Researcher: The target is a DUF4062 domain-containing protein from Gammaproteobacteria.

Target sequence: MIRKFQVFISSTFNDLLDERQAAVSAILTAGHIPAGMELFKPGDQTQLDIIKRWIDESDIYLLVLGGRYGSIAPGSESSYTELEYDYALKTNKPLFSVVIDEDYLAHKVRDFGQRVLELDHPDKYRAFRSKVVSYPVAFFRDNKDIQIAVYKTLPALVSERDLKGWVSGRDLPDNQGLIEQISRLTQENASLRSLVTLLST

Starting binder: GEEELEEEMYEASGEAFAAIDRYYDLDPEARESARGIRRLAKLAAYKALEAGDYELVIDILRLVRRDVERKVEERRRRLQ

Predicted structure:
């Protein structure tokens, strides 16, 4: 029986678009369920309760830490990313972090400008990074490093923490009708996409 | 444009997962079904998003919302 594990991806968004996509792709390729900010409007406070529930229901928490601290959450001294990280630690969630290599970050500044650096809250960023690296982390110099870290760490955490995960939706009769509807929708859209491409060429 | 499609996706996502949360909160039996639906919605939506197909993401999320709303109405009828 193949078990799926839900992995919550926490990171700043605009400076790590490619890195988040690499993490999402690695989780999906490994046969697991990503969860994160991609489906929500950035900065929307009404999403905090949803995010906490998603972290609670995730088997594993993944931090992707770049060069930015992120937006300060309303009513807090901390960024959304740090609040999520601290919540995962407080609840003893199986956790791993991939942290940007400092030489690689300098390289990104040359390619993408200063927007990949934390200019508004540099002290908070440094303190947060110091906290993160006080635990074992993987460092990344490209998207492949992130994917390798996911592929190595997920099975290790599953075994180390004896994670139970989630078994296929076929074992939940209430959801079988929805699975069939989604499958049909996916097939119909693939066919329409192919037809549109053909008609356009 | 793409910005309008992203905004539509955010709206569809908010509506779908809020509907799932309402179902989750209805009673203990609904809770387990809602958890399964939430995981399925994430898997399908993130797969479509990985492919860059925002229209499919939106269609999936709207389908999920409709299914959940139907289930909530059915359970409300039984609870009366």

Modeller: All structures and binding effects here are computed rather than measured.

Researcher: What does Ala45→Pro + Tyr46→Asn do in the binder's second helix?

Modeller: Ala45 only grazes target Leu39, while Tyr46 lies against target Pro34, Ala35, Glu38 and Leu39, hydrogen-bonding to Glu38 and the Gly36 backbone. Predicted binding is greatly reduced. No reliable bound arrangement emerges. Proline may distort the helix, and asparagine cannot fill the ring's space, but their effects are inseparable here.

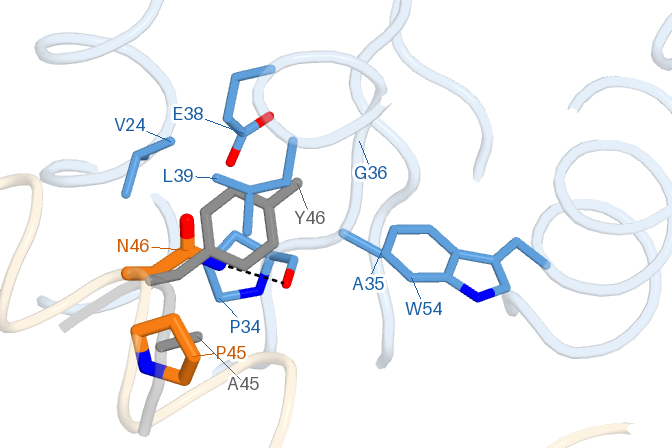
Ala45→Pro + Tyr46→Asn near target Pro34, Glu38 and Leu39, with old side chains gray, new ones orange and target residues blue. The close-ups each come from a single predicted structure, whose polar contacts are dashed; the text follows the consensus of the predictions, so the two can differ.

Researcher: Binder Tyr10, in the first helix, rests on the target loop from Leu39 to Pro42. What about Tyr10→Trp?

Modeller: Predicted binding is essentially unchanged, so the starting binder remains the working design. Tryptophan covers the same residues and hydrogen-bonds to the target's Glu38 backbone, while binder Glu55 loses its salt bridge to target Arg193. Either ring seems to suit this loop.

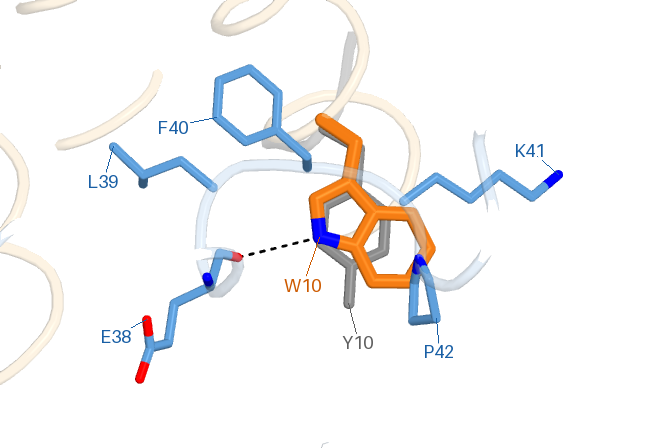
Tyr10→Trp beside target residues Glu38 through Pro42.

Researcher: And Glu7→Asp + Arg70→Tyr?

Modeller: Binder Glu7 forms a salt bridge with target Lys41, and Arg70, in the third helix, brushes target Gln181. The predicted effect is neutral. The shorter aspartate hardly reaches Lys41, and tyrosine finds no lasting partner, suggesting that neither original contact contributes much.

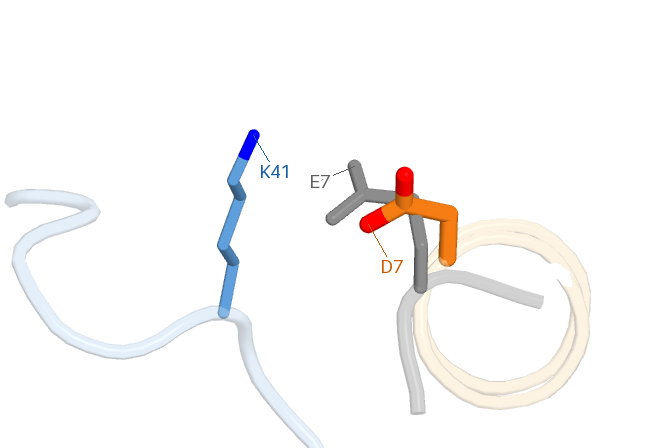
Glu7→Asp beside target Lys41.

Researcher: Binder Lys47 leans on target Leu28 from the second helix. How does Lys47→Thr fare?

Modeller: It leaves predicted binding about the same. Threonine scarcely reaches Leu28, and the binder's Glu55 bridge disappears again. The lysine's packing looks dispensable.

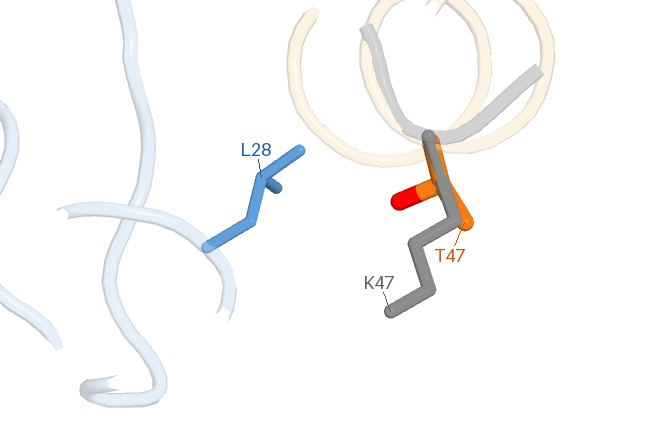
Lys47→Thr beside target Leu28.

Researcher: What about Glu55→Asp, at that third-helix bridge to target Arg193?

Modeller: Predicted binding is effectively unchanged. Aspartate makes no steady contact with the target, so the bridge probably adds little, as is common for charge pairs exposed to water.

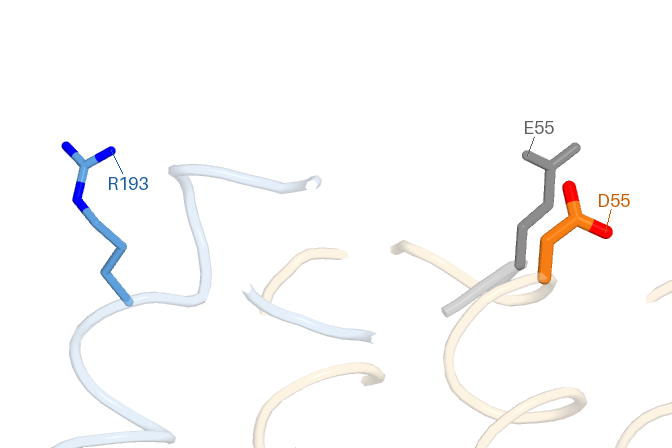
Glu55→Asp beside target Arg193.

Researcher: What if Tyr10→Ile replaces the binder's ring on the Leu39 to Pro42 loop?

Modeller: The predicted effect is negative. Isoleucine touches only target Phe40, and neighbouring binder Ser13 and Phe17 lose their packing on target Leu39 and Trp54, respectively, though a few contacts form elsewhere. Hydrophobicity alone seems insufficient: the loop apparently needs a broad ring.

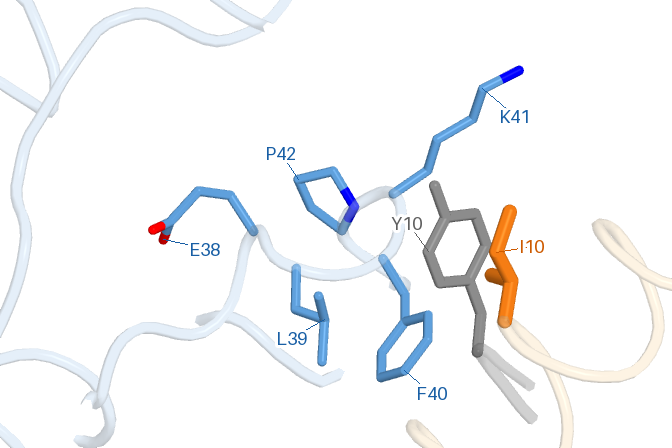
Tyr10→Ile beside target residues Glu38 through Pro42.

Researcher: Binder Glu50, in the second helix, contacts target Ser25 and Leu28, hydrogen-bonding to the serine. What does Glu50→Met do?

Modeller: Predicted binding holds about level. Methionine gives up the hydrogen bond and settles against target Gln21, Val24 and Leu28. Nonpolar packing plausibly compensates for the polar contact.

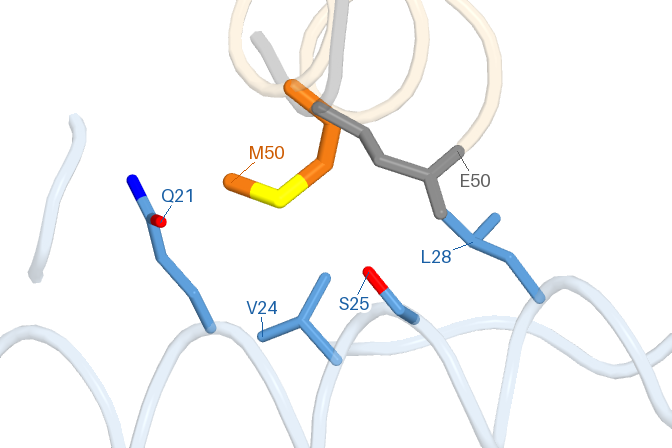
Glu50→Met among target Gln21, Val24, Ser25 and Leu28.

Researcher: How about Tyr10→Val + Leu43→Phe?

Modeller: Binder Tyr10 covers the loop, and Leu43, in the second helix, meets target Lys4 and Ile33. This mutant reduces predicted binding. Phenylalanine reaches target Leu28, Ile33, Leu195 and Leu198, but valine keeps only Lys41, and binder Lys42 loses its hydrogen bond to target Gln6. The isoleucine result makes the missing ring a likely cause, leaving phenylalanine's own effect unknown.

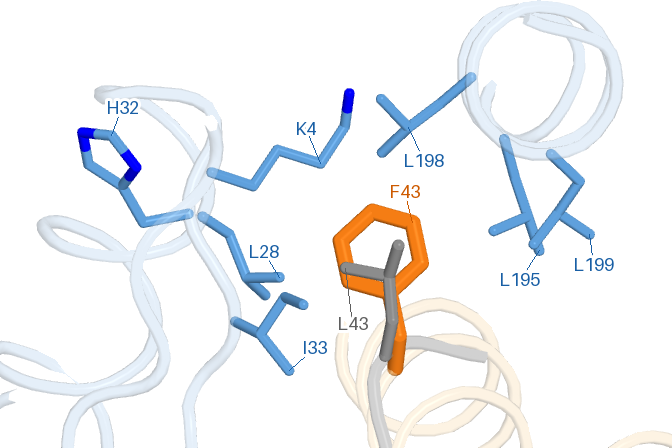
Leu43→Phe among target Leu28, Ile33, Leu195 and Leu198.

Researcher: And Tyr10→Trp + Leu40→Ile?

Modeller: Tyr10 again starts on the loop, while binder Leu40, in the second helix, sits against target Leu178, Ile179 and Ile182. Predicted binding is improved, and this mutant becomes the working design. Tryptophan repeats its earlier contacts. Isoleucine keeps Leu178 and Ile179 and exchanges Ile182 for Trp166 and Leu199. Binder Leu43 gains target Leu198 and Leu199, and Ser33 gains a backbone hydrogen bond with target Asn175, although the bridges to Arg193 vanish. Since Trp10 alone is neutral, Ile40 probably makes the difference, at least alongside tryptophan, by fitting the target's hydrophobic helical surface better.

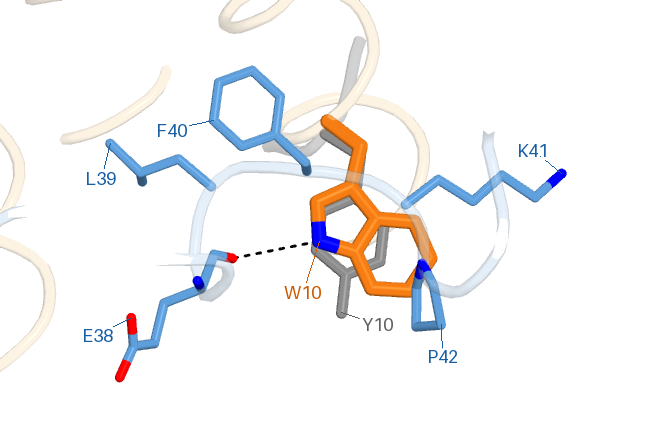
Tyr10→Trp against target residues Glu38 through Pro42.

Researcher: From that working design, what does Trp10→Glu + Leu43→Gln do?

Modeller: Binder Trp10 spans the loop and bonds to target Glu38's backbone, and Leu43 contacts target Lys4, Leu198 and Leu199. The pair has a negative predicted effect. Glutamate retains just Phe40 and Lys41, and glutamine touches only target Ile33. Both put polar groups where hydrophobic packing was, so either could be responsible.

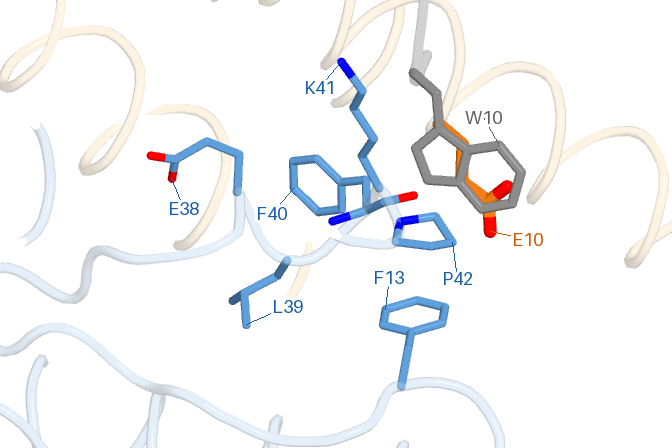
Trp10→Glu near target Leu39, Phe40, Lys41 and Pro42.

Researcher: What about Trp10→Gln + Lys71→Arg?

Modeller: Besides Trp10 on the loop, this involves binder Lys71 in the third helix, which hydrogen-bonds to target Asn175 and the Asp174 backbone. Predicted binding is reduced. Arginine preserves those bonds and adds a salt bridge to Asp174, whereas glutamine contacts only target Phe40. Lost loop coverage is the likelier explanation, though arginine has no separate comparison.

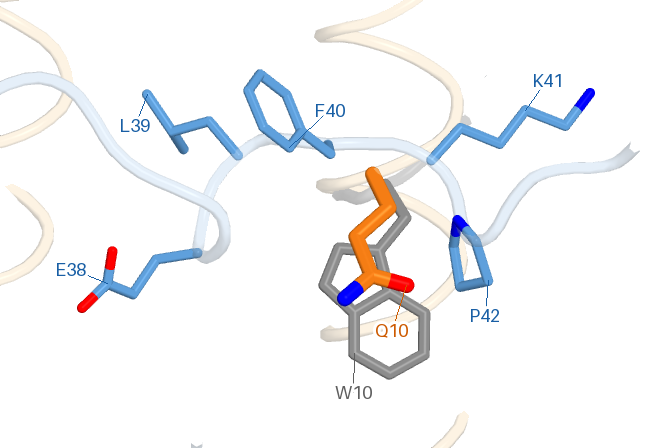
Trp10→Gln beside target residues Glu38 through Pro42.

Researcher: In the second helix, binder Leu49 touches target Glu38, and Glu50 meets Ser25 and Leu28. How does Leu49→Tyr + Glu50→Gln fare?

Modeller: The predicted effect is negative. Tyrosine leaves Glu38 and only skims target Gln21, while glutamine keeps Leu28 without the Ser25 hydrogen bond. Methionine loses that bond at little cost in the starting binder, so a poorly fitting tyrosine is a plausible, unproven cause.

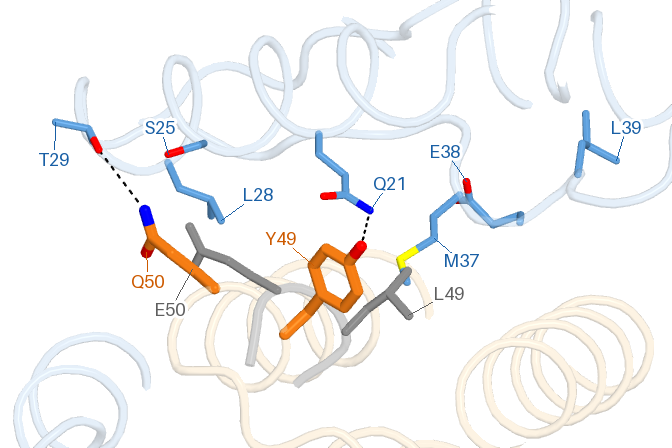
Leu49→Tyr + Glu50→Gln near target Gln21, Ser25, Leu28 and Glu38.

Researcher: And Asp25→Leu + Ala44→Leu?

Modeller: Binder Asp25, in the first helix, forms a salt bridge with target Arg53, and Ala44, in the second, nestles against target Ile182. Predicted binding is sharply reduced. Leu25 loses the charge pairing. Leu44 adds target Leu195 and Leu199, but binder Ser33 and Ile37 lose contacts with target Asn175 and Leu178. The extra bulk may wedge the helices apart, although the lost bridge could also matter.

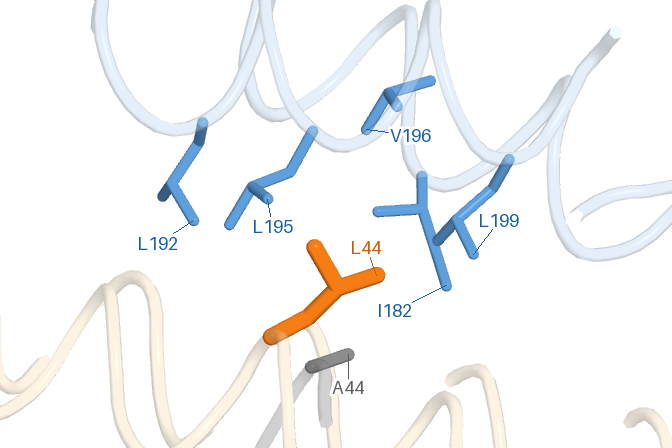
Ala44→Leu among target Ile182, Leu195 and Leu199.

Researcher: What does Leu43→Ala + Ala48→Leu do in the second helix?

Modeller: Binder Leu43 lies on target Lys4, Leu198 and Leu199, while Ala48 is just within reach of target Leu192. Together the replacements reduce predicted binding. Leu48 now presses on Leu192, but Ala43 contacts only target Ile33, and binder Tyr24 and Asp25 let go of target Arg53. Lost packing at 43 or crowding at 48 could account for it.

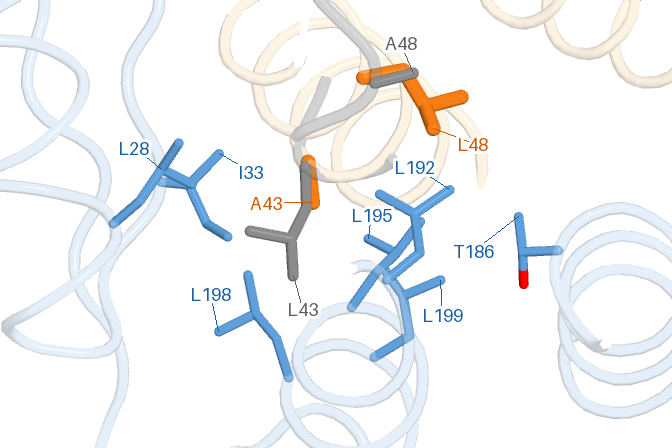
Leu43→Ala + Ala48→Leu near target Ile33, Leu192, Leu198 and Leu199.

Researcher: Binder Asp59, in the third helix, makes glancing contact with target Leu185. What about Asp59→Thr?

Modeller: Predicted binding is about unchanged. Threonine sits against Leu185, which suits its methyl group, but binder Trp10 loses its hydrogen bond and Leu56 leaves target Thr186. These small shifts may cancel.

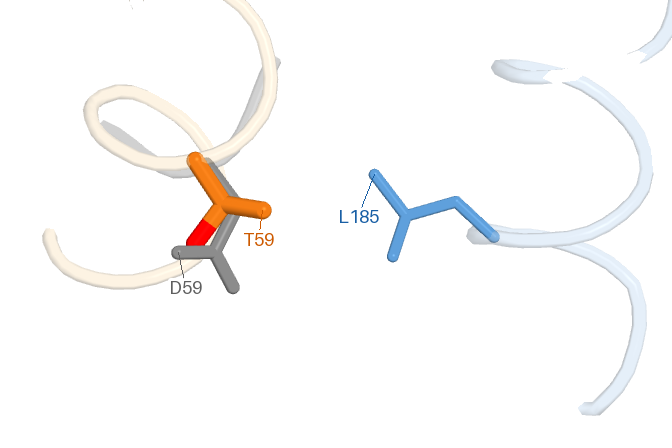
Asp59→Thr beside target Leu185.

Researcher: And Gly36→Glu, where the binder's second helix passes lightly by target Trp166 and Asn175?

Modeller: The predicted effect is neutral. Glutamate lies against target Trp166 and Leu172 and hydrogen-bonds to Asn175 and the Gly169 backbone. The contacts alone don't explain why this brings no benefit.

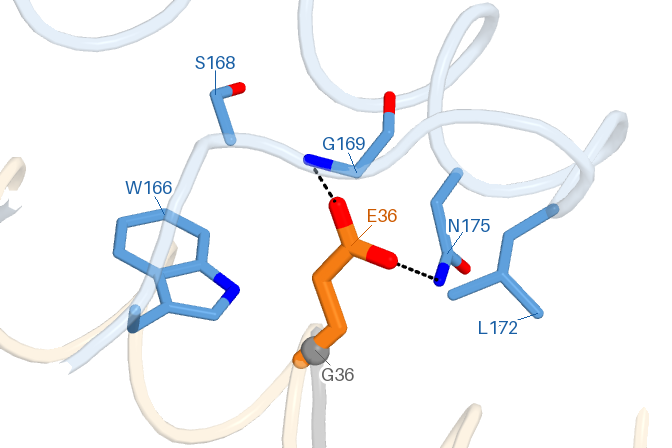
Gly36→Glu among target Trp166, Gly169, Leu172 and Asn175.

Researcher: Binder Met9, in the first helix, has only fleeting contact with target Glu38 and Leu39. What does Met9→Tyr do?

Modeller: Predicted binding is improved, making this the working design. Tyrosine hydrogen-bonds to the target's Glu38 backbone. Binder Trp10 gives up its own bond there and shifts its packing from Leu39 to Glu38, while binder Phe17 picks up target Leu39 and Tyr46 gains target Leu28. The adjacent rings seem to divide the work, one bonding to the loop and the other covering it.

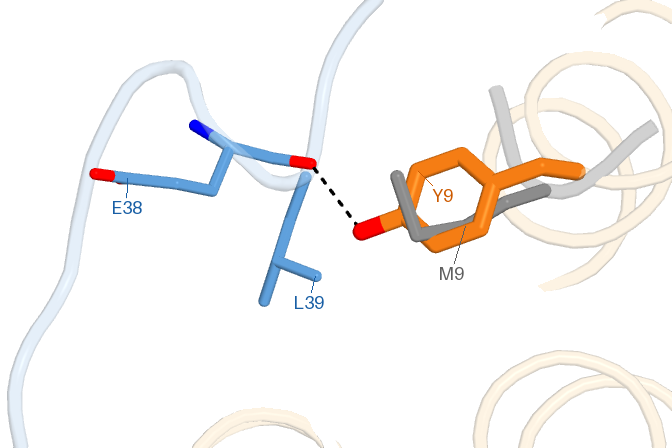
Met9→Tyr beside target Glu38 and Leu39.

Researcher: Which design is best overall?

Modeller: The one carrying Met9→Tyr + Tyr10→Trp + Leu40→Ile, whose predicted binding is greatly improved over the start, with a confidently modelled interface.

Final binder: GEEELEEEYWEASGEAFAAIDRYYDLDPEARESARGIRRIAKLAAYKALEAGDYELVIDILRLVRRDVERKVEERRRRLQ

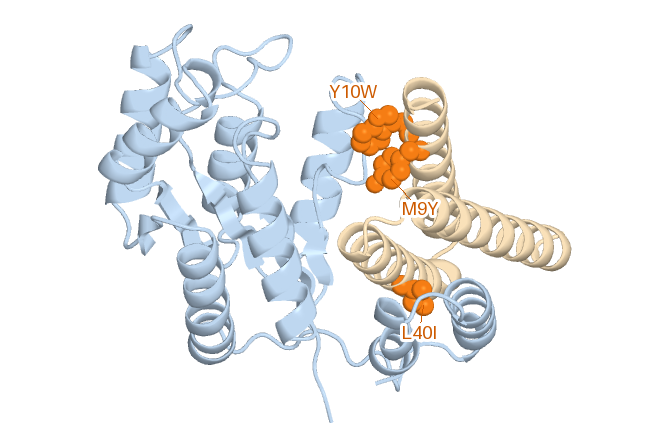
The final complex, with the target pale blue, the binder pale orange and side chains that differ from the start as orange spheres.

Researcher: So what does this target want from a binder?

Modeller: The predictions favor aromatic side chains around the target's Glu38 to Pro42 loop: tyrosine at binder position 9 for a backbone hydrogen bond, and tryptophan or tyrosine at 10 for coverage. Binder Phe17 and Tyr46 also pack in this region, and the pair of replacements that removes Tyr46 is very costly.

Against the target's hydrophobic helical surface, from Leu178 to Leu199, they favor isoleucine at binder position 40 and probably leucine at 43 and a small residue at 44. Binder Leu56 and Leu63 extend that packing, while Asp21, Arg38 and Lys71 supply polar contacts to target Arg53, Glu57 and Asn175, respectively. Binder positions 7, 36, 47, 55, 59 and 70 tolerate the replacements seen, as does 50 with methionine.

The clearest thing to avoid is a nonaromatic residue at binder position 10. Proline at 45, extra bulk at 44, 48 or 49, small or polar residues at 43, and removing Asp25's charge are also suspect, though that evidence comes only from paired replacements.